# Designing a nanobody against the SOMBRERO NAC domain

The target is the NAC domain of Arabidopsis thaliana SOMBRERO: VPPGFRFHPTEEELLYYYLKKKVSYEPIDLDVIREVDLNKLEPWELKEKCRIGSGPQNEWYFFSHKDKKYPTGTRTNRATAAGFWKATGRDKSIHLNSSKKIGLRKTLVFYTGRAPHGQKTEWIMHEYRLDDSENEIQEDGWVVCRVFKK

The starting nanobody, numbered sequentially along its chain: QVQLQESGGGLVQAGGSLRLSCAASGRTISIYVVGWYRQAPGKEREFVATISISGITDYADSVKGRFTISRDNAKNTVYLQMNSLKPEDTAVYYCAAAPPGFRGGYTRPEMYNYWGQGTQVTVSS

Folding the sequences together gives this model.
Amino acid sequence: VPPGFRFHPTEEELLYYYLKKKVSYEPIDLDVIREVDLNKLEPWELKEKCRIGSGPQNEWYFFSHKDKKYPTGTRTNRATAAGFWKATGRDKSIHLNSSKKIGLRKTLVFYTGRAPHGQKTEWIMHEYRLDDSENEIQEDGWVVCRVFKK
Amino acid sequence: QVQLQESGGGLVQAGGSLRLSCAASGRTISIYVVGWYRQAPGKEREFVATISISGITDYADSVKGRFTISRDNAKNTVYLQMNSLKPEDTAVYYCAAAPPGFRGGYTRPEMYNYWGQGTQVTVSS
């Protein structure tokens, strides 16, 4: 990352450049977003594991691969050693230029402890996925995540 | 890798207009921030204009109100419409492409990974 630049992409930029290239296994011109196993990262570890450049950061980004087939039969496992991420609200559509739908944003909140008795924290994740057209089969399972503390 | 080729330069009288084109090949331009830079003989390359993937534009103060950057993703091309041209606009004009997501950086040429070969614009008095 060049000195003096801040990485602060819009949702459109995250989806249309970064995630699109990730799903297509194309090289990303700047390697600023790391791959993370969501199940092995606590939110407070993000400062070390997902640092971009040398300046202060209050938002962290990572790619995570979601395997739809799971040996235990669960659809999605968002648990960590200390807690779990729980989805809240409905997915929101993300559009390029307010006209072309390019993906979806899911909002999740981190809870410490074990479901269903966890303690809600102020950690928020926006999880983005590409718009999965019925006419196309894409490399599925990759998402890009933006995490911040409220 | 994206390859860029400028066209539309030439000789024009002061007060005239030109439209530069930056045609992309190899990859779609739609995923890149695109900028225009210019370099006069003996001077450093200077920022002219930039356009984001969503169409948000920025301009150097010296060209505001006279130049307009636009993109046509269907034609894989970015344009620089130059009106009310002055002799001080004489330069080689370059288009450049960069990954998006950085703030405050696209007026700096170091951000851009891909550059065209340039097109000469000459404005006579």
């Amino acid at each position: 990352v060049p000195p003096g630049f801040r990485f602060h992409p819009t949702e459109e930029e995250l989806l249309y450049y970064y995630l699109k290239k990730k799903v297509s296994y194309e090289p990303i011109d700047l390697d600023v977003i790391r791959e993370v196993d969501l199940n092995k990262l606590e939110p407070w570890e993000l400062k070390e594991k997902c640092r971009i450049g040398s300046g202060p950061q209050n938002e962290w980004y990572f790619f995570s691969h979601k395997d739809k087939k799971y040996p235990t039969g669960t659809r999605t496992n968002r648990a960590t050693a200390a807690g779990f991420w729980k989805a809240t609200g409905r997915d929101k559509s993300i559009h390029l230029n307010s006209s072309k739908k390019i993906g979806l944003r899911k909002t999740l909140v981190f809870y410490t402890g074990r479901a269903p008795h966890g303690q809600k924290t102020e950690w928020i994740m926006h999880e983005y996925r590409l718009d999965d057209s019925e006419n196309e089969i894409q490399e599925d399972g990759w998402v890009v995540c933006r995490v911040f503390k409220k | 890798q994206v390859q860029l080729q400028e066209s539309g330069g030439g000789l024009v009288q002061a007060g005239g207009s030109l439209r530069l084109s930056c045609a992309a090949s190899g990859r779609t331009i739609s995923i890149y921030v695109v900028g225009w830079y210019r370099q006069a003989p003996g001077k450093e390359r200077e920022f002219v204009a930039t356009i984001s993937i969503s169409g948000i534009t920025d301009y150097a103060d010296s060209v505001k109100g006279r130049f307009t950057i636009s993109r046509d993703n269907a034609k894989n091309t970015v344009y620089l419409q130059m009106n009310s041209l002055k002799p001080e606009d004489t330069a080689v004009y370059y288009c450049a492409a960069a990954p998006p997501g950085f703030r405050g950086g696209y007026t700096r040429p170091e951000m851009y990974n891909y550059w065209g070969q340039g097109t000469q614009v000459t404005v006579s008095s």

Every structure and binding outcome here comes from computation, not measurement.

## 1. P99K + G101Y + Y114H

Binder Pro99 packs against target Tyr17, Asp29 and Leu30, while binder Gly101 and Tyr114 hydrogen-bond to the target's His8 backbone and Asp29, respectively. What does replacing all three do?

It is predicted to weaken binding greatly, so the starting design remains the current lead. No reliable pose emerges, perhaps because larger residues distort the binder's CDR3 loop.

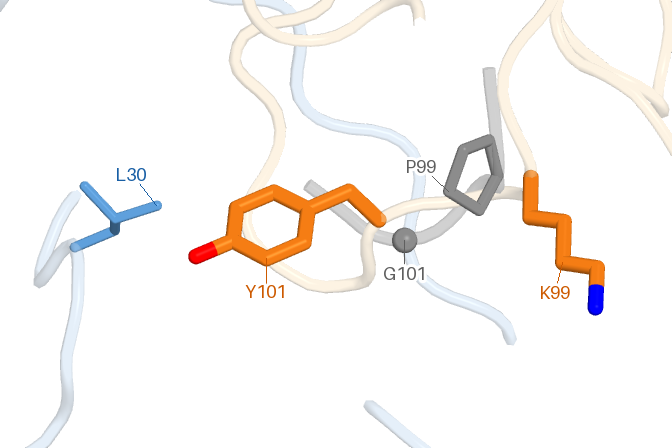
G101Y and P99K with target Leu30, the old binder overlaid on the new pose (old side chains gray, new orange, target blue). Here and below, any dashes link polar atoms that lie close in one sampled model; the text counts only contacts that most of the models share.

## 2. I31K + R103P + M111I

Binder Ile31 touches target Tyr16 and Tyr17, and binder Met111 touches target Pro2 and Phe5. What if both change along with Arg103, which bonds to target Arg6, His8 and Glu13?

The modelled interface deteriorates sharply, leaving the pose uncertain. Proline lacks arginine's charge and backbone hydrogen donor, which may contribute.

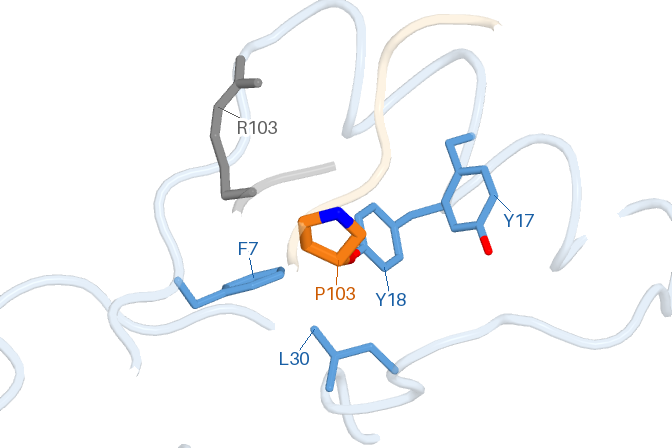
R103P, overlaid, with target Phe7, Tyr17, Tyr18 and Leu30.

## 3. I53N + G101N

How does asparagine fare in place of binder Ile53, which rests on target Glu13, and binder Gly101, the backbone partner of target His8?

The pair is predicted to be strongly deleterious. The binder cannot be placed reliably; lost packing or reduced backbone freedom could be responsible.

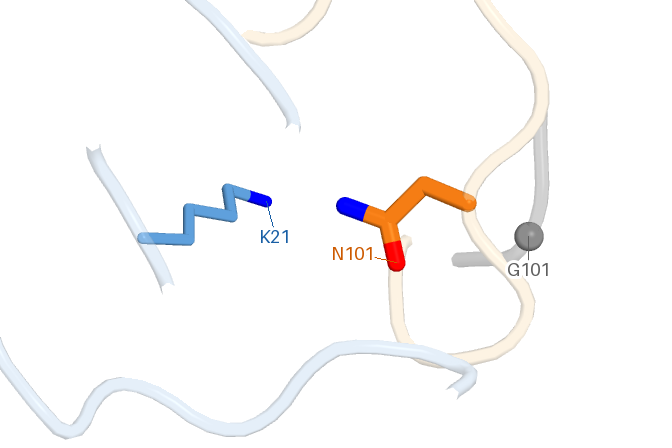
G101N, overlaid, with target Lys21.

## 4. G55D + R108Y

Binder Gly55 has no stable contact, and binder Arg108 leans on target Phe5. Do these mutations matter?

They are predicted to be neutral and are not kept. Binder Tyr108 still meets target Phe5, suggesting that this packing needs no positive charge.

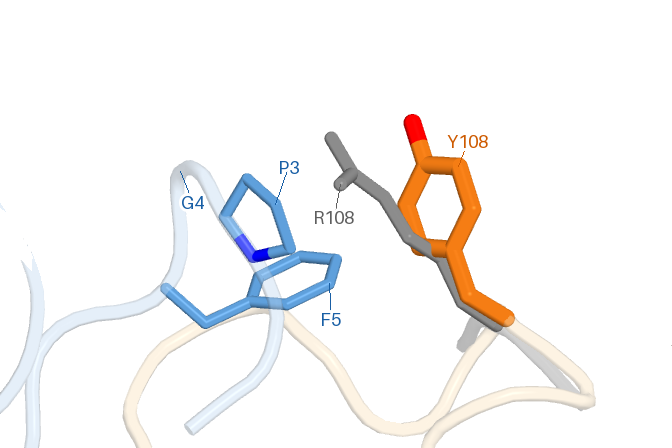
R108Y with target Pro3, Gly4 and Phe5.

## 5. I53F + P99E + G101V + N113R

Binder Ile53, Pro99 and Gly101 together contact target His8, Glu13, Tyr17, Asp29 and Leu30, while binder Asn113 grazes target Asp29. What follows when all four change?

Predicted binding falls steeply, with no dependable pose. Binder Glu99 might repel target Asp29, and valine might not fit where glycine did.

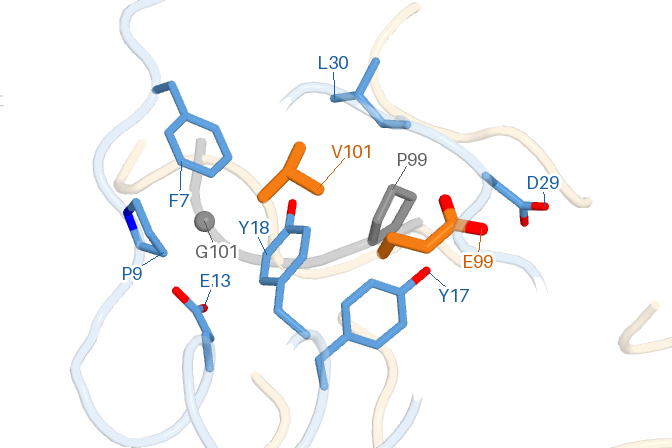
G101V and P99E with target Glu13, Tyr17, Asp29 and Leu30.

## 6. P100Y + R103Y + R108W

Binder Pro100 contacts target Glu13, Tyr17 and Tyr18, and the two arginines reach target Phe5, Arg6, His8 and Glu13. What do three aromatic replacements do?

They are predicted to be highly deleterious. No pose is trustworthy, so crowding and loss of the salt bridge to target Glu13 are only possibilities.

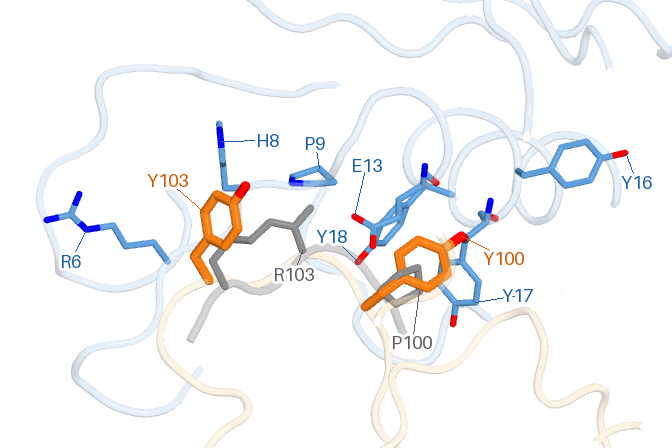
P100Y and R103Y with target Arg6, His8, Glu13 and Tyr17.

## 7. I31P + F102Y + R108T + N113H

Binder Ile31 meets target Tyr16 and Tyr17, and binder Phe102 meets target Phe7 and Leu30. What if they change alongside Arg108, on target Phe5, and binder Asn113, near target Asp29?

The modelled interface improves greatly, and this design becomes the current lead. Binder Pro31 keeps both tyrosine contacts, binder Tyr102 adds target Val1, Phe5 and Arg6, and binder His113 settles against target Asp29, though binder Thr108 only brushes target Pro2. Binder Ser30 and Tyr32 gain hydrogen bonds to target Tyr16 and Lys21, respectively. Proline may stiffen the CDR1 loop in a useful shape, but no mutation is isolated.

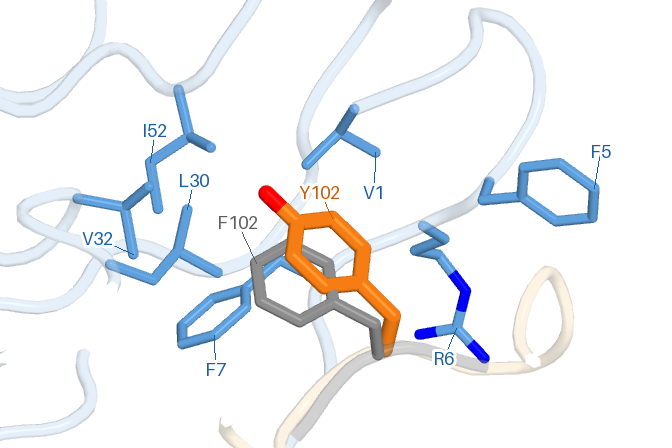
F102Y with target Val1, Phe5, Arg6, Phe7 and Leu30.

## 8. P31I + V33Y + D58N + H113Q

Binder Pro31 sits on target Tyr16 and Tyr17, and binder His113 on target Asp29. What happens if they change with binder Val33 and Asp58, which lack lasting contacts?

The set is predicted to weaken binding markedly. The mutated positions keep the same contacts, but binder Ser30 and Tyr32 lose their new hydrogen bonds, consistent with proline positioning its neighbours.

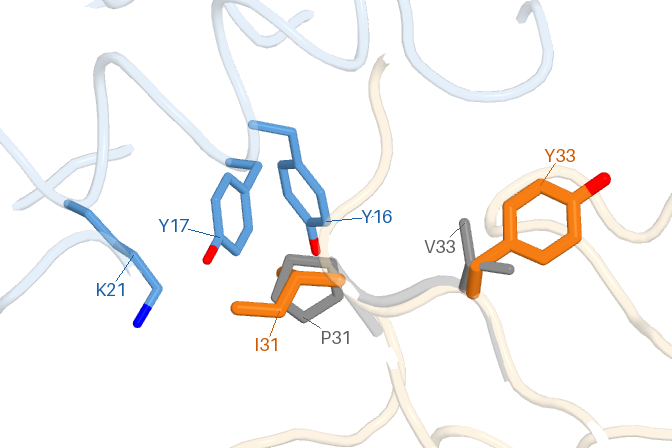
P31I and V33Y with target Tyr16, Tyr17 and Lys21.

## 9. Y102F + H113P

Binder Tyr102 lies among target Val1, Phe5, Arg6, Phe7 and Leu30, and binder His113 touches target Asp29. How does this pair fare?

It is predicted to be neutral, and the current lead stands. Binder Phe102 retains target Phe5, Phe7 and Leu30, while binder Pro113 makes no regular contact. Neither the hydroxyl nor the histidine seems essential.

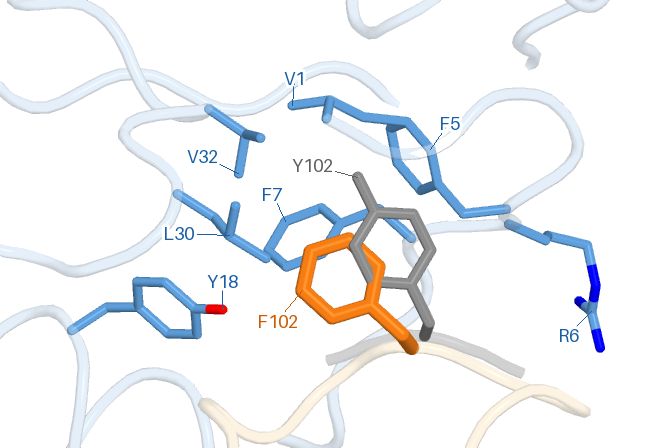
Y102F with target Phe5, Phe7 and Leu30.

## 10. I53K + G104Y

Binder Ile53 lies against target Glu12 and Glu13, while binder Gly104 skims target Phe5. What do an added charge and ring bring?

The modelled interface deteriorates severely. Binder Lys53 forms no salt bridge and only grazes target Leu96, binder Tyr104 gains nothing, and binder Ser30 and Pro31 leave target Tyr16. Despite the nearby acids, position 53 may depend on shape more than charge.

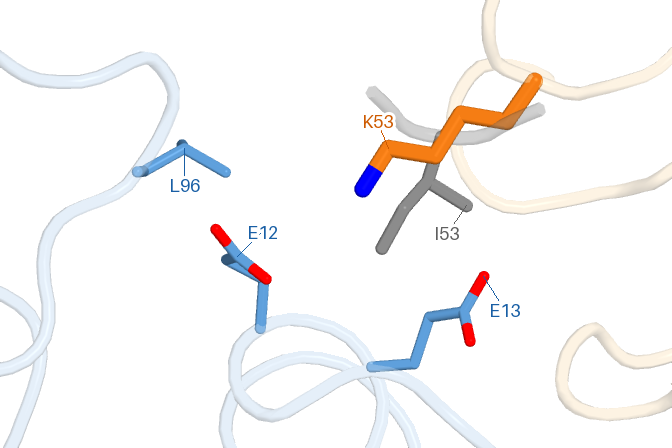
I53K with target Glu12, Glu13 and Leu96.

## 11. I29L + P31I + Y102F + T108R

Binder Pro31 contacts target Tyr16 and Tyr17, binder Tyr102 the patch around target Phe7, and binder Thr108, faintly, target Pro2. What if all three revert while the binder's noncontacting Ile29 changes?

This is predicted to be strongly deleterious. Binder Arg108 regains target Phe5, but binder Ser30 and Tyr32 lose target Tyr16 and Tyr17, respectively. Since Phe102 is tolerated in design 9, CDR1 is the likelier cause.

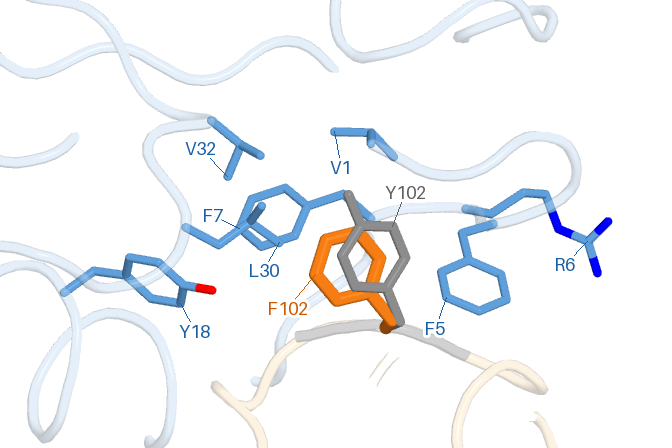
Y102F with target Phe5, Arg6, Phe7 and Leu30.

## 12. I53K + P99L + P100D

Binder Ile53 touches target Glu12 and Glu13, and both prolines press on target Tyr17. How does the interface respond to replacing them?

Binding is predicted to weaken drastically, and no credible pose remains. CDR3 may lose rigidity, and binder Asp100 could repel target Glu13.

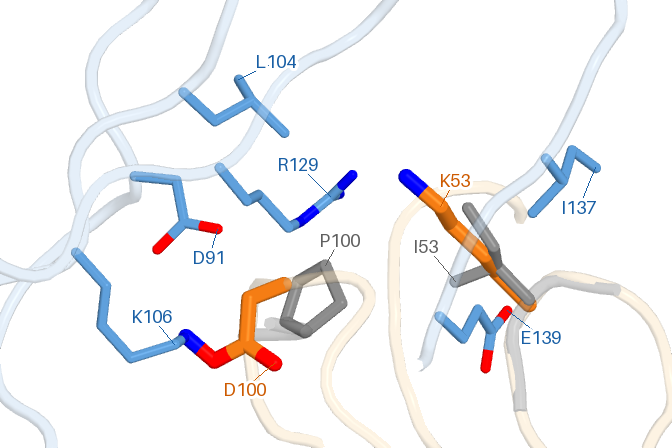
I53K and P100D, overlaid, with target Asp91, Lys106, Arg129 and Glu139.

## 13. V34I + G55D + E110A

Binder Val34, Gly55 and Glu110 have no consistent target contact. What comes of mutating them?

The trio is predicted to be beneficial and joins the current lead. Binder Asp55 merely brushes target Asn97 and the other two stay clear, but binder Tyr32 gains packing against target Lys21 and Asp29. The mutated residues' own contacts do not explain the gain.

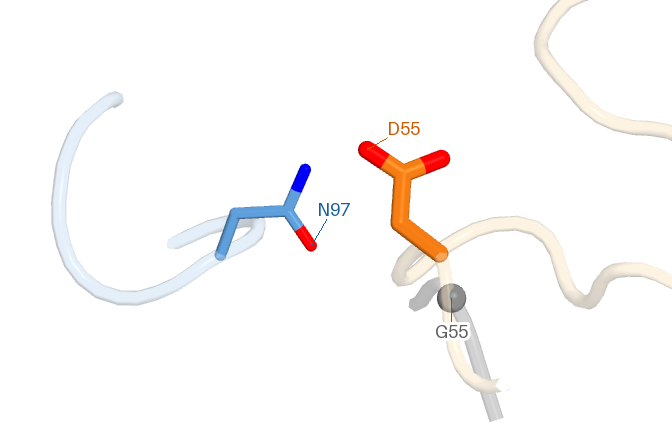
G55D with target Asn97.

## 14. P31I + D55G + R103G + H113Q

Binder Pro31 meets target Tyr16 and Tyr17, and binder Arg103 holds target Arg6 and His8. What if they change with binder Asp55 and His113, beside target Asn97 and Asp29?

A large loss of binding is predicted. Binder Gly103 makes a backbone bond to target His8, but binder Gln113 scarcely reaches target Asp29, and binder Ser30 and Ile31 lack contact with target Tyr16. Both loops may suffer.

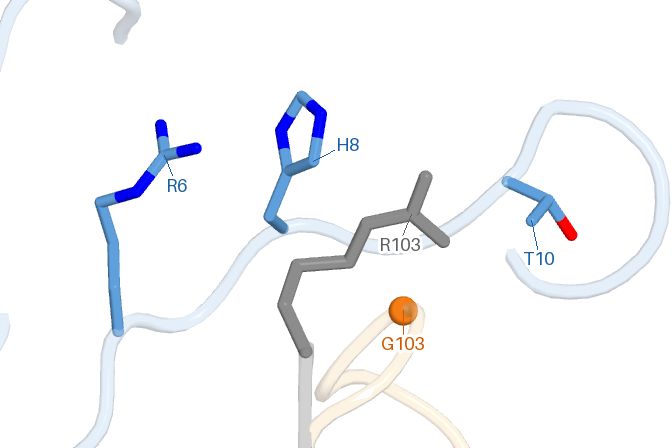
R103G with target Arg6, His8 and Thr10.

## 15. P31M + I53L

Binder Pro31 and Ile53 together cover Glu12, Glu13, Tyr16 and Tyr17 on the target helix. How do other hydrophobic residues compare?

They are predicted to weaken binding. Binder Met31 adds target Lys20 and Lys21, yet binder Leu53 keeps only target Glu13, and binder Ser30 and Tyr32 lose some packing. Hydrophobicity alone appears insufficient.

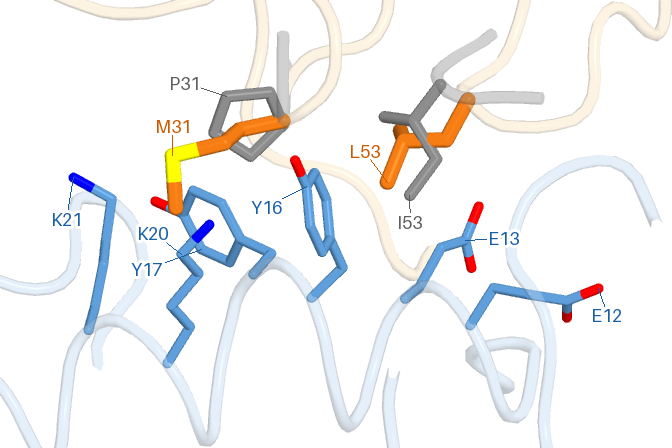
I53L and P31M with target Glu12, Glu13, Tyr16, Tyr17, Lys20 and Lys21.

## 16. P99Y + G101W + G105F

Binder Pro99 contacts target Tyr17, Asp29 and Leu30, binder Gly101 bonds to target His8, and binder Gly105 grazes target Phe5. What is the effect of large rings here?

The modelled interface deteriorates dramatically, with no well-defined pose. Plausibly, the bulk keeps CDR3 from approaching the target backbone.

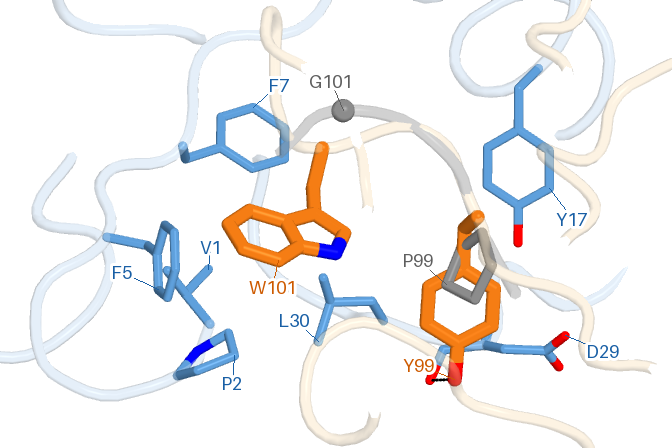
G101W and P99Y with target Phe5, Phe7, Tyr17, Asp29 and Leu30.

## 17. Y102F + M111L

Binder Tyr102 occupies the patch around target Phe7, and binder Met111 touches target Pro2. What do these mutations do?

They are predicted to strengthen binding slightly, making this the current lead. Binder Phe102 keeps the same partners and binder Leu111 adds target Phe5, though binder Arg103 loses its backbone bond to target Arg6. The extra hydrophobic packing may help, but neither mutation is tested alone.

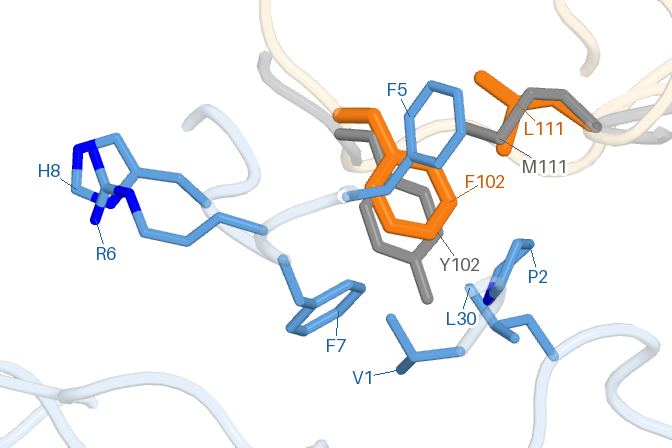
Y102F and M111L with target Pro2, Phe5, Phe7 and Leu30.

## 18. R27Y + I53Y + F102I + H113R

Binder Arg27 bonds to the backbone of target Pro27, near the target's like-charged Lys21. What if it changes with binder Ile53, Phe102 and His113, which rest on the target's helix, Phe7 patch and Asp29, respectively?

The combination is predicted to be deleterious. Binder Tyr27 lies against target Glu26 and Pro27, and binder Tyr53 hydrogen-bonds to target Glu12. However, binder Ile102 misses target Arg6, binder Arg113 hardly meets target Asp29, and binder Ser30 loses packing against target Tyr16. These losses may outweigh the gains.

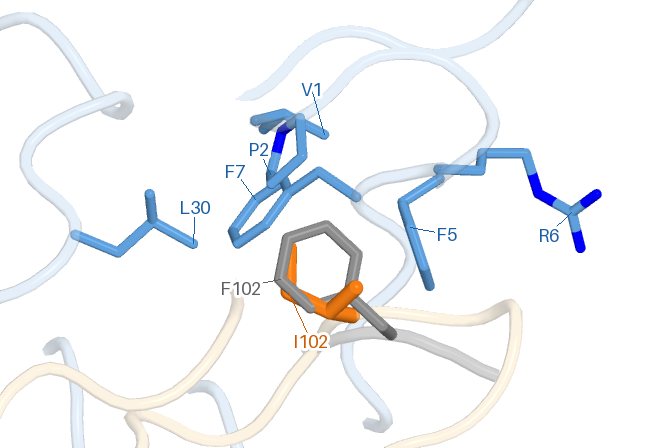
F102I with target Val1, Phe5, Arg6, Phe7 and Leu30.

## What the predictions favor

Design 17 is the best overall, carrying I31P + V34I + G55D + R108T + E110A + M111L + N113H. Its interface is confidently modelled, and it is predicted to bind far better than the starting design.

Its sequence: QVQLQESGGGLVQAGGSLRLSCAASGRTISPYVIGWYRQAPGKEREFVATISISDITDYADSVKGRFTISRDNAKNTVYLQMNSLKPEDTAVYYCAAAPPGFRGGYTTPALYHYWGQGTQVTVSS

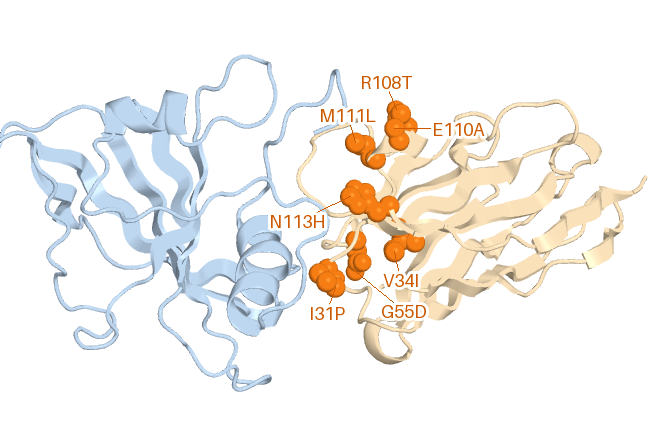
The final complex, with the target pale blue, the binder pale orange and side chains that differ from the start as orange spheres.

Against the target helix, the predictions favor binder Pro31, flanked by hydrogen-bonding Ser30 and Tyr32, with the branched Ile53 alongside. In CDR3 they favor compact Pro99, Pro100 and Gly101, then phenylalanine or tyrosine at 102 for target Phe5, Phe7 and Leu30. Binder Arg103 on target His8, hydrophobic binder Leu111 on target Pro2 and Phe5, and binder Tyr114 bonded to target Asp29 complete the core, while binder positions 108 and 113 appear more tolerant.

Although mutations are only tested in groups, the predictions argue against adding bulk or charge at binder positions 99 to 101, or replacing binder Pro31, Ile53 or Arg103.